# Reading a nanobody interface, one side chain at a time

The starting design is a nanobody that sits against a mostly helical face of its target, a plasmid stabilization protein from the Rhizobium/Agrobacterium group.

Target: MERLPVEYRPEAVDDIEQLFSYILETSFDAVTAARFIDRVFERCEKIGDAPFGGVSRDDLGPGIRSVPFERKAVILYAVRDRTVWITNIFSGRRDYATLLRQTPTDE

Starting design: QLQLVESGGGLVQAGGSMRLSCAASGTDSILSIGWHRQAPGKQRELVAKILYGITVYDDSVKGRFTISRDNTKNTVYLQMNSLKVEDTAVYYCAAKLLDDANKIYWGQGTQVTVSS

The predicted pose of the binder on its target:
């Protein structure tokens, strides 16, 4: 299976920064927060190895897919022009589908 | 304490190019650094950012703007090509640090004006 390159939407980078801030605040440990960021990027890059292995989430937007990440989080992405675009990283028990429907989707 | 100083703004004709610089001093470990802009009557918006070596761009500037960082000078650049009138705004350097990621450090801004 041919690997696709992985790119990041600004929204995904903002999500990563917010998660970093949350972990830093709750753990009081920048090393713990930095290791989390490393694991996020590692998982995102692996989506490129199997771009169509995620669960289809057309309810969140055309071509949106998801993969799980560490028990209670999900990574959202889309495949466009032979590229994996990471769109969001959501962590927690909140209804992320409702939150995403309140935001206009890029086309 | 991190301080950010922008330079390089000014007046340019549409289709032209300009490079902004942001000198970072205070020597702390940076989580992310980049550029935002605020046009008259609009909210401040992301233009480009570097996080852990990953660059991201707003869709309106992708392909025309390039963000880069010179670690030896602790300076971040925004190369702006094919400028349009709608790029007219005050451009702000912004950064977050690894040990205080809830605080955003802002520069004072530099005006970029694109005339048609």
């Amino acid at each position: 299976m041919e690997r696709l390159p992985v790119e990041y939407r600004p929204e995904a980078v903002d999500d990563i920064e917010q998660l970093f801030s949350y972990i830093l605040e709750t753990s009081f440990d920048a090393v713990t927060a930095a290791r989390f960021i490393d694991r996020v990027f590692e998982r995102c890059e692996k989506i490129g190895d199997a771009p169509f292995g995620g669960v289809s989430r057309d309810d969140l937007g055309p071509g949106i897919r998801s993969v799980p990440f560490e028990r209670k989080a999900v990574i959202l992405y889309a495949v466009r022009d032979r590229t994996v675009w990471i769109t969001n990283i959501f962590s927690g028990r909140r209804d992320y589908a409702t939150l995403l429907r309140q935001t206009p989707t890029d086309e | 304490q991190l301080q950010l100083v922008e330079s390089g703004g000014g007046l340019v004709q549409a289709g032209g190019s300009m490079r902004l610089s942001c000198a970072a001093s205070g020597t702390d470990s940076i989580l992310s650094i980049g550029w935002h802009r605020q046009a008259p009557g609009k909210q401040r918006e992301l233009v480009a950012k570097i996080l852990y070596g990953i660059t991201v761009y707003d869709d309106s500037v992708k392909g025309r703007f390039t963000i880069s960082r010179d670690n030896t000078k602790n300076t971040v650049y925004l190369q702006m090509n094919s400028l349009k009138v709608e790029d007219t705004a005050v451009y702000y350097c912004a950064a977050k640090l690894l040990d205080d990621a809830n605080k955003i450090y802002w520069g004072q801004g530099t005006q970029v004006t694109v005339s048609s």

Residues are numbered sequentially along each chain, without an antibody numbering scheme. The binder's CDR1 meets target E17 and F20, CDR2 spreads over a patch that includes V13, I16 and F41, and CDR3 follows the helix from E17 to E25. Framework residues reach target R9, P10 and W85.

Every structure and outcome here is computed, and none is measured. Each trial makes one change to the template, the best design so far, and only an improvement is carried forward.

## Trial 1: K49→Y

Binder K49, in CDR2, lies against target E17 and forms a salt bridge with it. Can tyrosine take its place?

The variant is expected to be a much weaker binder. It has no reliable modelled pose, so its contacts are unknown. Losing the positive charge beside E17 is a likely cause.

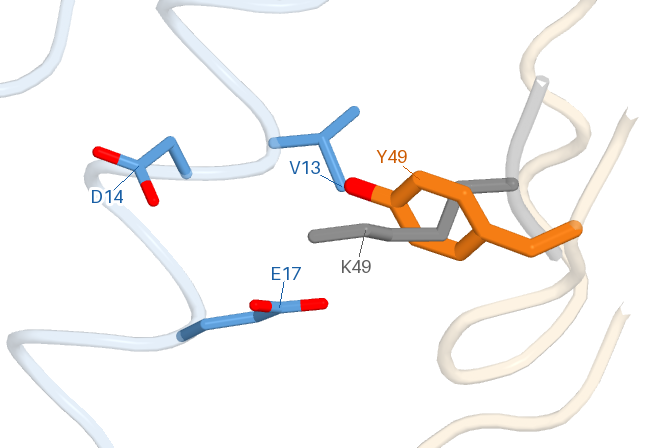
K49→Y is shown with the old side chain in gray, the new one in orange, and target V13, D14 and E17 in blue. Dashes in these pictures mark polar contacts in a single prediction; the discussion ignores those that don't recur across predictions.

## Trial 2: L98→I

In CDR3, L98 rests on target F20. Does it matter if isoleucine moves the side chain's branch point?

Predicted binding stays about the same, and the template keeps leucine. I98 also rests on F20, suggesting that this contact accepts either shape.

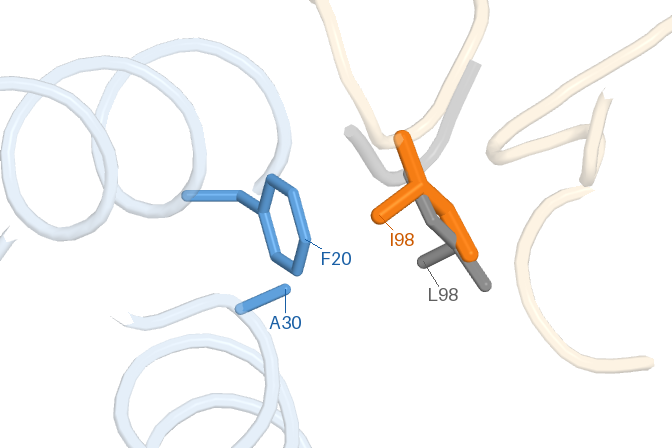
L98→I is shown with target F20 and A30.

## Trial 3: K96→Y

Binder K96 makes a salt bridge from CDR3 to target E17. What does tyrosine do here?

A weaker binder is expected. Y96 lies against E17, but a neutral ring cannot pair charges with it, which probably explains the decline. Binder K62 also loses touch with target W85.

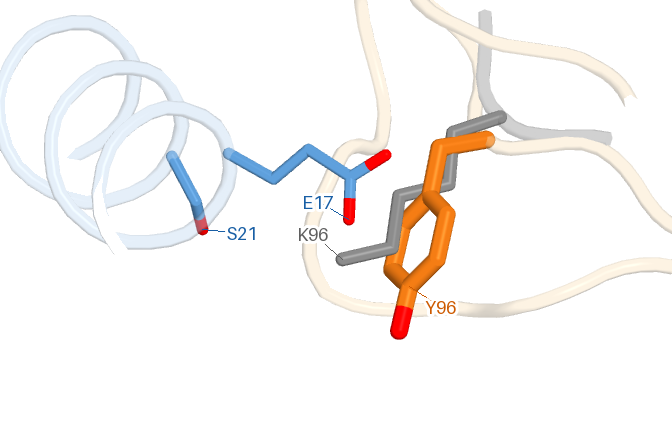
K96→Y is shown with target E17 and S21.

## Trial 4: S32→H

The small S32 of CDR1 hydrogen-bonds to target E17. Can histidine, also a hydrogen-bond donor, do that job?

This design is expected to be a far weaker binder, and it cannot be placed on the target with confidence. The ring may be too large for the space serine occupies.

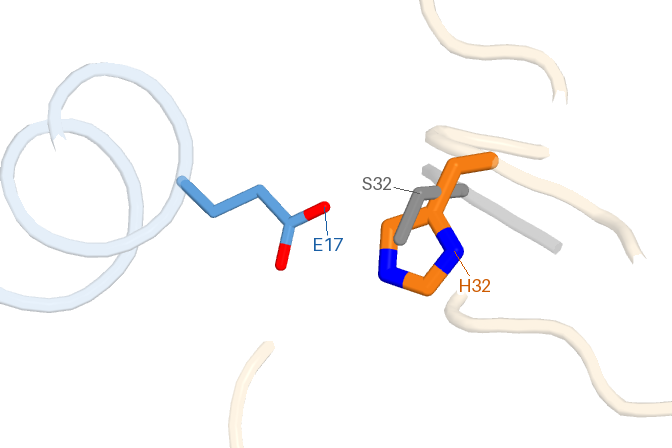
S32→H is shown with target E17.

## Trial 5: D100→I

Binder D100, in CDR3, only grazes target L24. What follows when a hydrocarbon side chain replaces the acid?

The result is expected to be a stronger binder and becomes the template. I100 still only grazes L24, so its own contact explains little. Elsewhere, binder A101 gains packing against target L24 and E25, and binder K96 against E17, while binder K62 leaves W85. Removing a negative charge near an acidic helix may help, as may a more hydrophobic neighbour for L24.

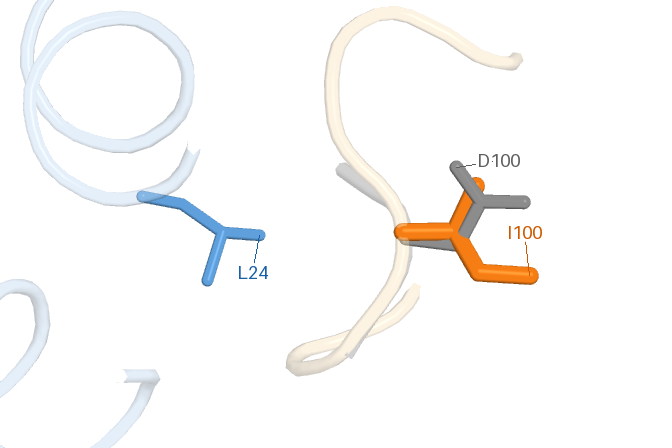
D100→I is shown with target L24.

## Trial 6: V56→A

V56 of CDR2 nestles against target Y8, P10 and V13. How does the smaller alanine fare?

It is expected to make a weaker binder. A56 keeps P10 and V13 but misses Y8, plausibly leaving the site underfilled. Binder K96 and A101 also lose some packing, although K62 regains target W85.

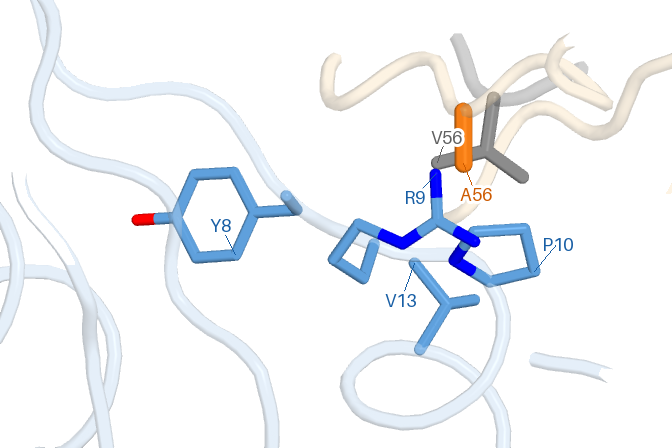
V56→A is shown with target Y8, R9, P10 and V13.

## Trial 7: S32→T

Binder S32 offers its hydroxyl to target E17. What if threonine keeps that group and adds a methyl?

The prediction is for a much weaker binder. T32 retains the hydrogen bond and presses against E17, but binder K49, L51 and K96 all stop packing there. As with histidine, extra bulk seems to disturb a crowded site.

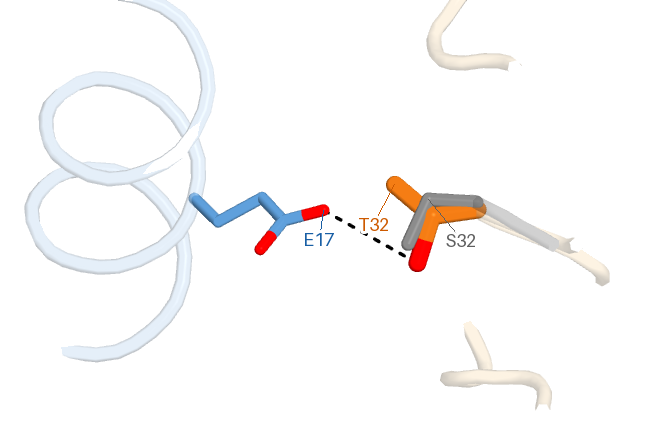
S32→T is shown with target E17.

## Trial 8: Y52→I

In the template, Y52 of CDR2 leans on target F41. Can an aliphatic side chain stand in for the ring?

With isoleucine, the nanobody is expected to be a far weaker binder. No dependable pose emerges, so it is only a guess that the shorter, branched chain lacks the necessary reach.

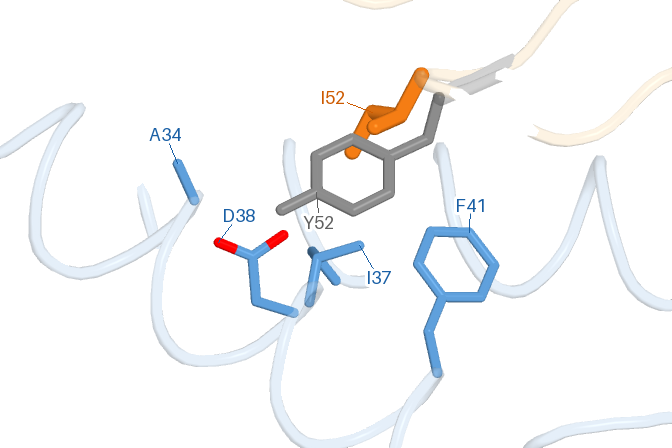
Y52→I is shown with target A34, I37, D38 and F41.

## Trial 9: I100→T

Binder I100 just brushes target L24. What happens with threonine, similarly branched but smaller and polar?

A much weaker binder is expected. T100 brushes L24 too, and binder K96 loses its packing against target E17, but these contacts hardly explain so large a drop. Since threonine is also neutral, isoleucine's advantage probably goes beyond removing aspartate's charge.

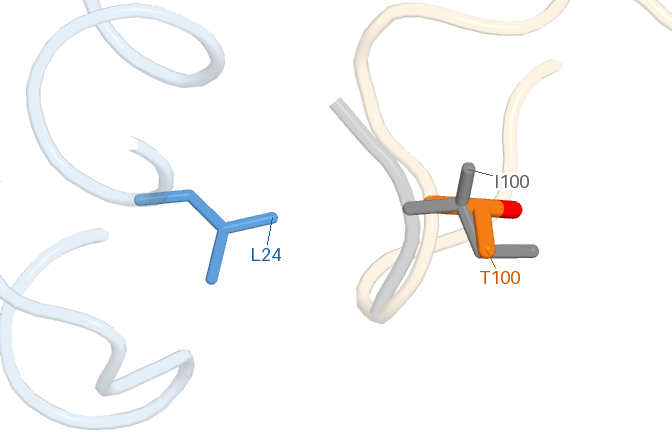
I100→T is shown with target L24.

## Trial 10: Y52→R

Binder Y52 meets target F41. How does a long, positively charged arginine compare?

This variant is expected to be a stronger binder, and it becomes the template. R52 lies along target I37 and forms a salt bridge with D38, while binder N102 gains a hydrogen bond to target S21. Arginine seems suited to a hydrophobic patch with an acidic edge: its stem packs while its tip pairs with the acid.

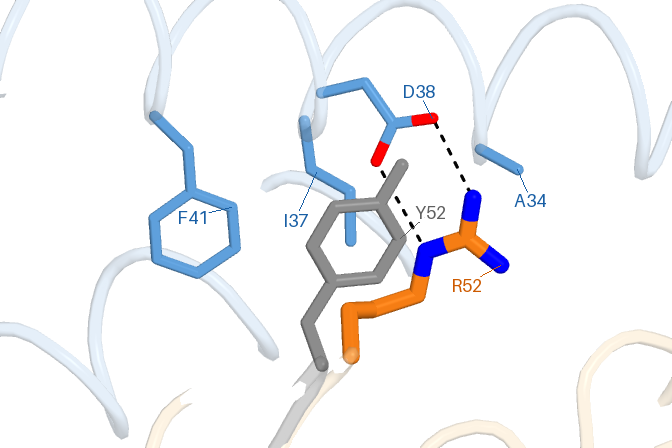
Y52→R is shown with target A34, I37, D38 and F41.

## Trial 11: I54→Y

I54 of CDR2 touches the rings of target Y8 and F41. What comes of giving it a ring of its own?

The design is expected to be about as strong a binder, so the template stands. Y54 keeps both partners and reaches target E45, while binder N102 loses its backbone hydrogen bond to target S21. The gain and loss may offset each other.

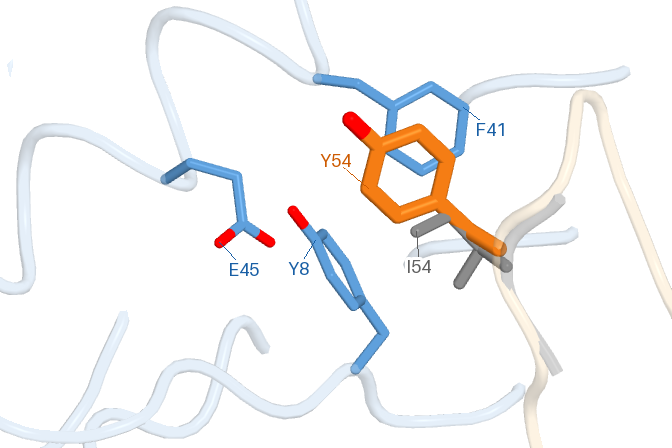
I54→Y is shown with target Y8, F41 and E45.

## Trial 12: V56→L

Binder V56 now contacts target P10 and V13. How does the longer leucine fare?

It is expected to give a far weaker binder. L56 touches the same residues, so the contacts offer no explanation. Taken with alanine, the result suggests a site that favors valine's size and shape.

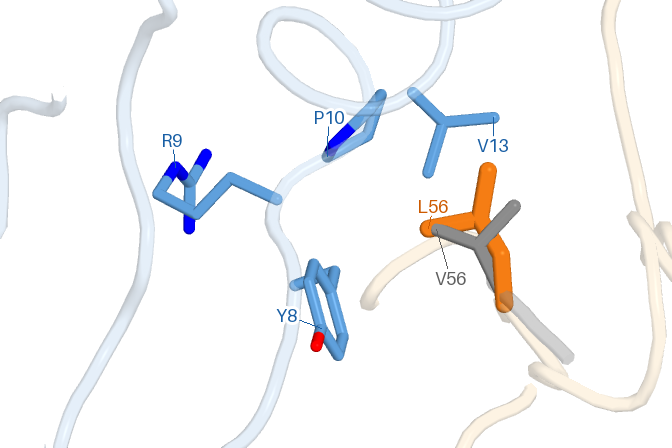
V56→L is shown with target Y8, R9, P10 and V13.

## Trial 13: I54→R

Binder I54 sits against target Y8 and F41. What does a charged arginine do among these rings?

A stronger binder is expected, and R54 joins the template. It preserves both contacts and adds a salt bridge to target E45, while binder R52 picks up F41. Tyrosine also reaches E45 but brings no benefit, so charge pairing is the likely difference.

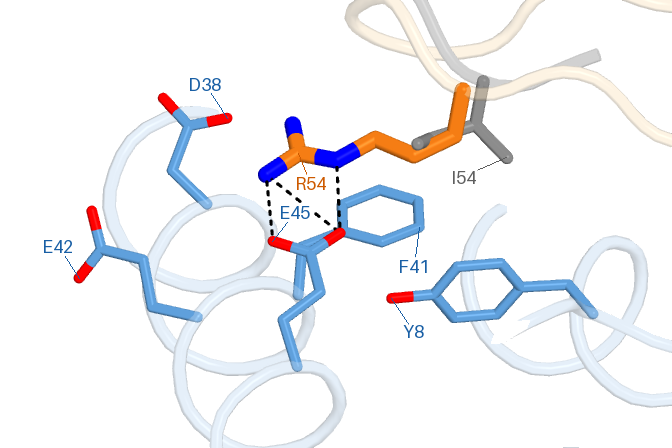
I54→R is shown with target Y8, D38, F41, E42 and E45.

## Trial 14: R52→E

Binder R52 lies across target I37 and F41 and pairs with D38. What if glutamate reverses its charge?

The nanobody is then expected to be a much weaker binder. E52 retains the packing but puts a negative charge near D38. Repulsion in place of a salt bridge probably accounts for the fall.

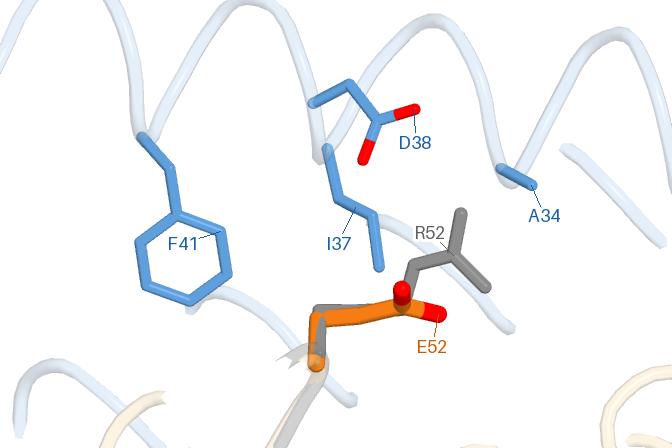
R52→E is shown with target A34, I37, D38 and F41.

## Trial 15: K96→Y

Binder K96 now both packs against target E17 and pairs with its charge. How does tyrosine fare in this template?

Here it is expected to make a far weaker binder. Y96 again touches E17 without a salt bridge. Binder L51 loses E17 and R52 loses I37, though V56 gains target R9 and A101 gains L24. The arginines' salt bridges apparently cannot substitute for this one.

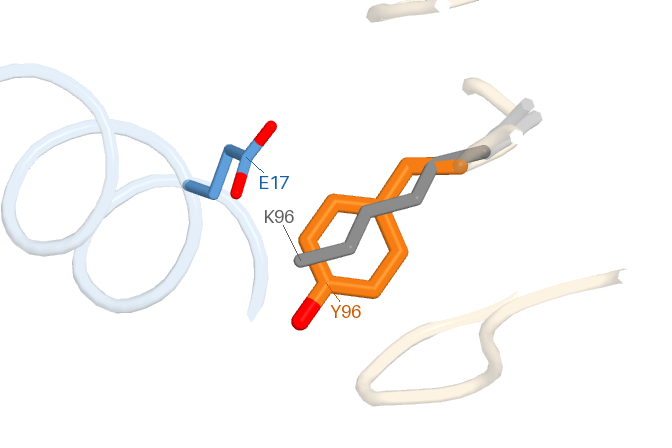
K96→Y is shown with target E17.

## Trial 16: L51→F

L51 of CDR2 fits among target V13, I16, E17 and F41. What does the larger phenylalanine bring?

The expectation is a much weaker binder. F51 keeps those neighbours and adds I37, but binder L46 and K96 lose packing against target P10 and E17, respectively, and binder K62 loses a salt bridge to target E7. The ring may wedge the nanobody out of position.

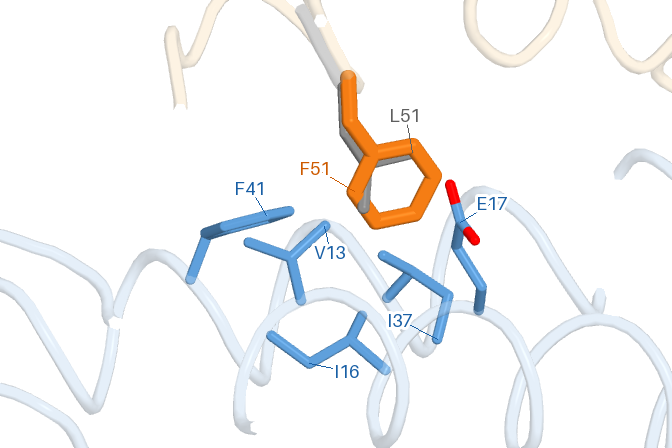
L51→F is shown with target V13, I16, E17, I37 and F41.

## Trial 17: L98→S

Binder L98 lies against target F20. Can a small, polar serine serve there?

Neither a stronger nor a weaker binder is expected, and leucine stays. S98 still contacts F20. With isoleucine also making little difference, this position appears to ask little of its side chain.

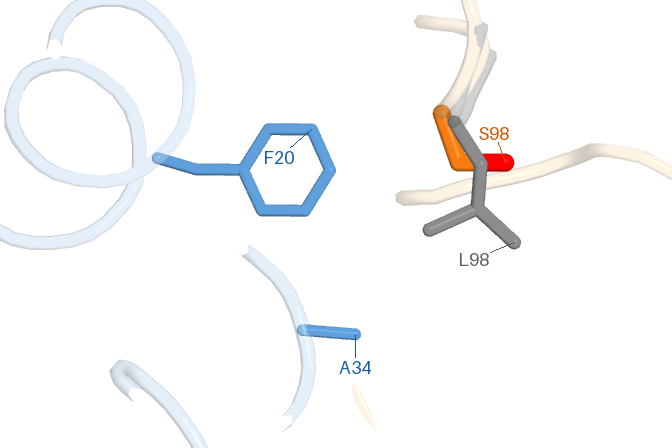
L98→S is shown with target F20 and A34.

## Trial 18: K49→A

Binder K49 supplies packing and a salt bridge to target E17. What happens when it is trimmed to alanine?

The variant is expected to be a far weaker binder. A49 has no consistent contact with the target, and binder R52 loses target I37. Both a large and a small neutral replacement fare badly, pointing to lysine's charge and reach as the likely requirements.

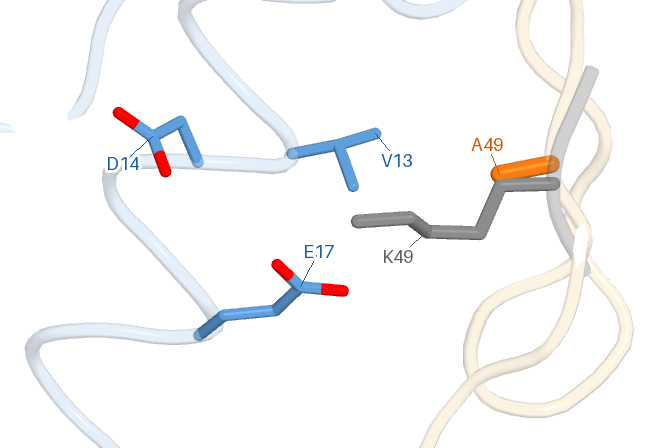
K49→A is shown with target V13, D14 and E17.

## The final design: D100→I + Y52→R + I54→R

The best design is the template from trial 13. It is expected to be a much stronger binder than the start, and its interface is predicted with confidence.

Final design: QLQLVESGGGLVQAGGSMRLSCAASGTDSILSIGWHRQAPGKQRELVAKILRGRTVYDDSVKGRFTISRDNTKNTVYLQMNSLKVEDTAVYYCAAKLLDIANKIYWGQGTQVTVSS

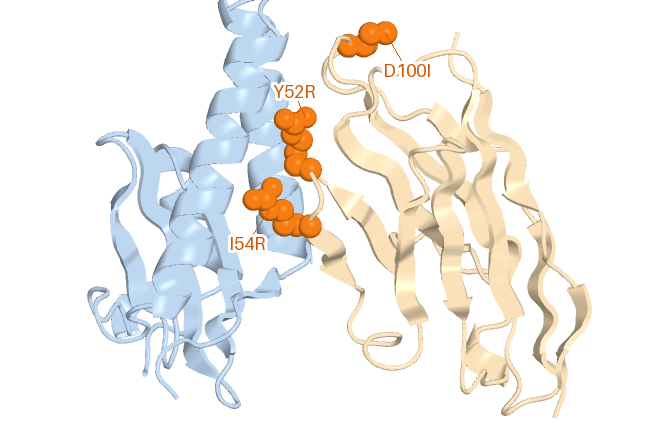
The final complex shows the target in pale blue and the binder in pale orange, with the side chains from D100→I + Y52→R + I54→R as orange spheres.

## What does this target want from a binder?

The predictions favor a close polar fit around target E17, with salt bridges from binder K49 and K96 and a hydrogen bond from the small S32. Beside it, they favor moderately sized hydrophobic residues: binder L51 against target V13, I16 and F41, and binder V56 against P10 and V13.

Around target F41, long positive side chains do best, with binder R52 and R54 packing against the surface while reaching target D38 and E45. In CDR3, isoleucine is preferred at position 100 for reasons the contacts leave unclear, while position 98 accepts both replacements tried.

The predictions argue against neutralizing binder position 49 or 96, enlarging 32 or 51, resizing 56, placing a short branched or acidic residue at 52, or making 100 polar. Added contact alone is a poor guide: the design fares better when it pairs with the target's acids while preserving the fit around E17.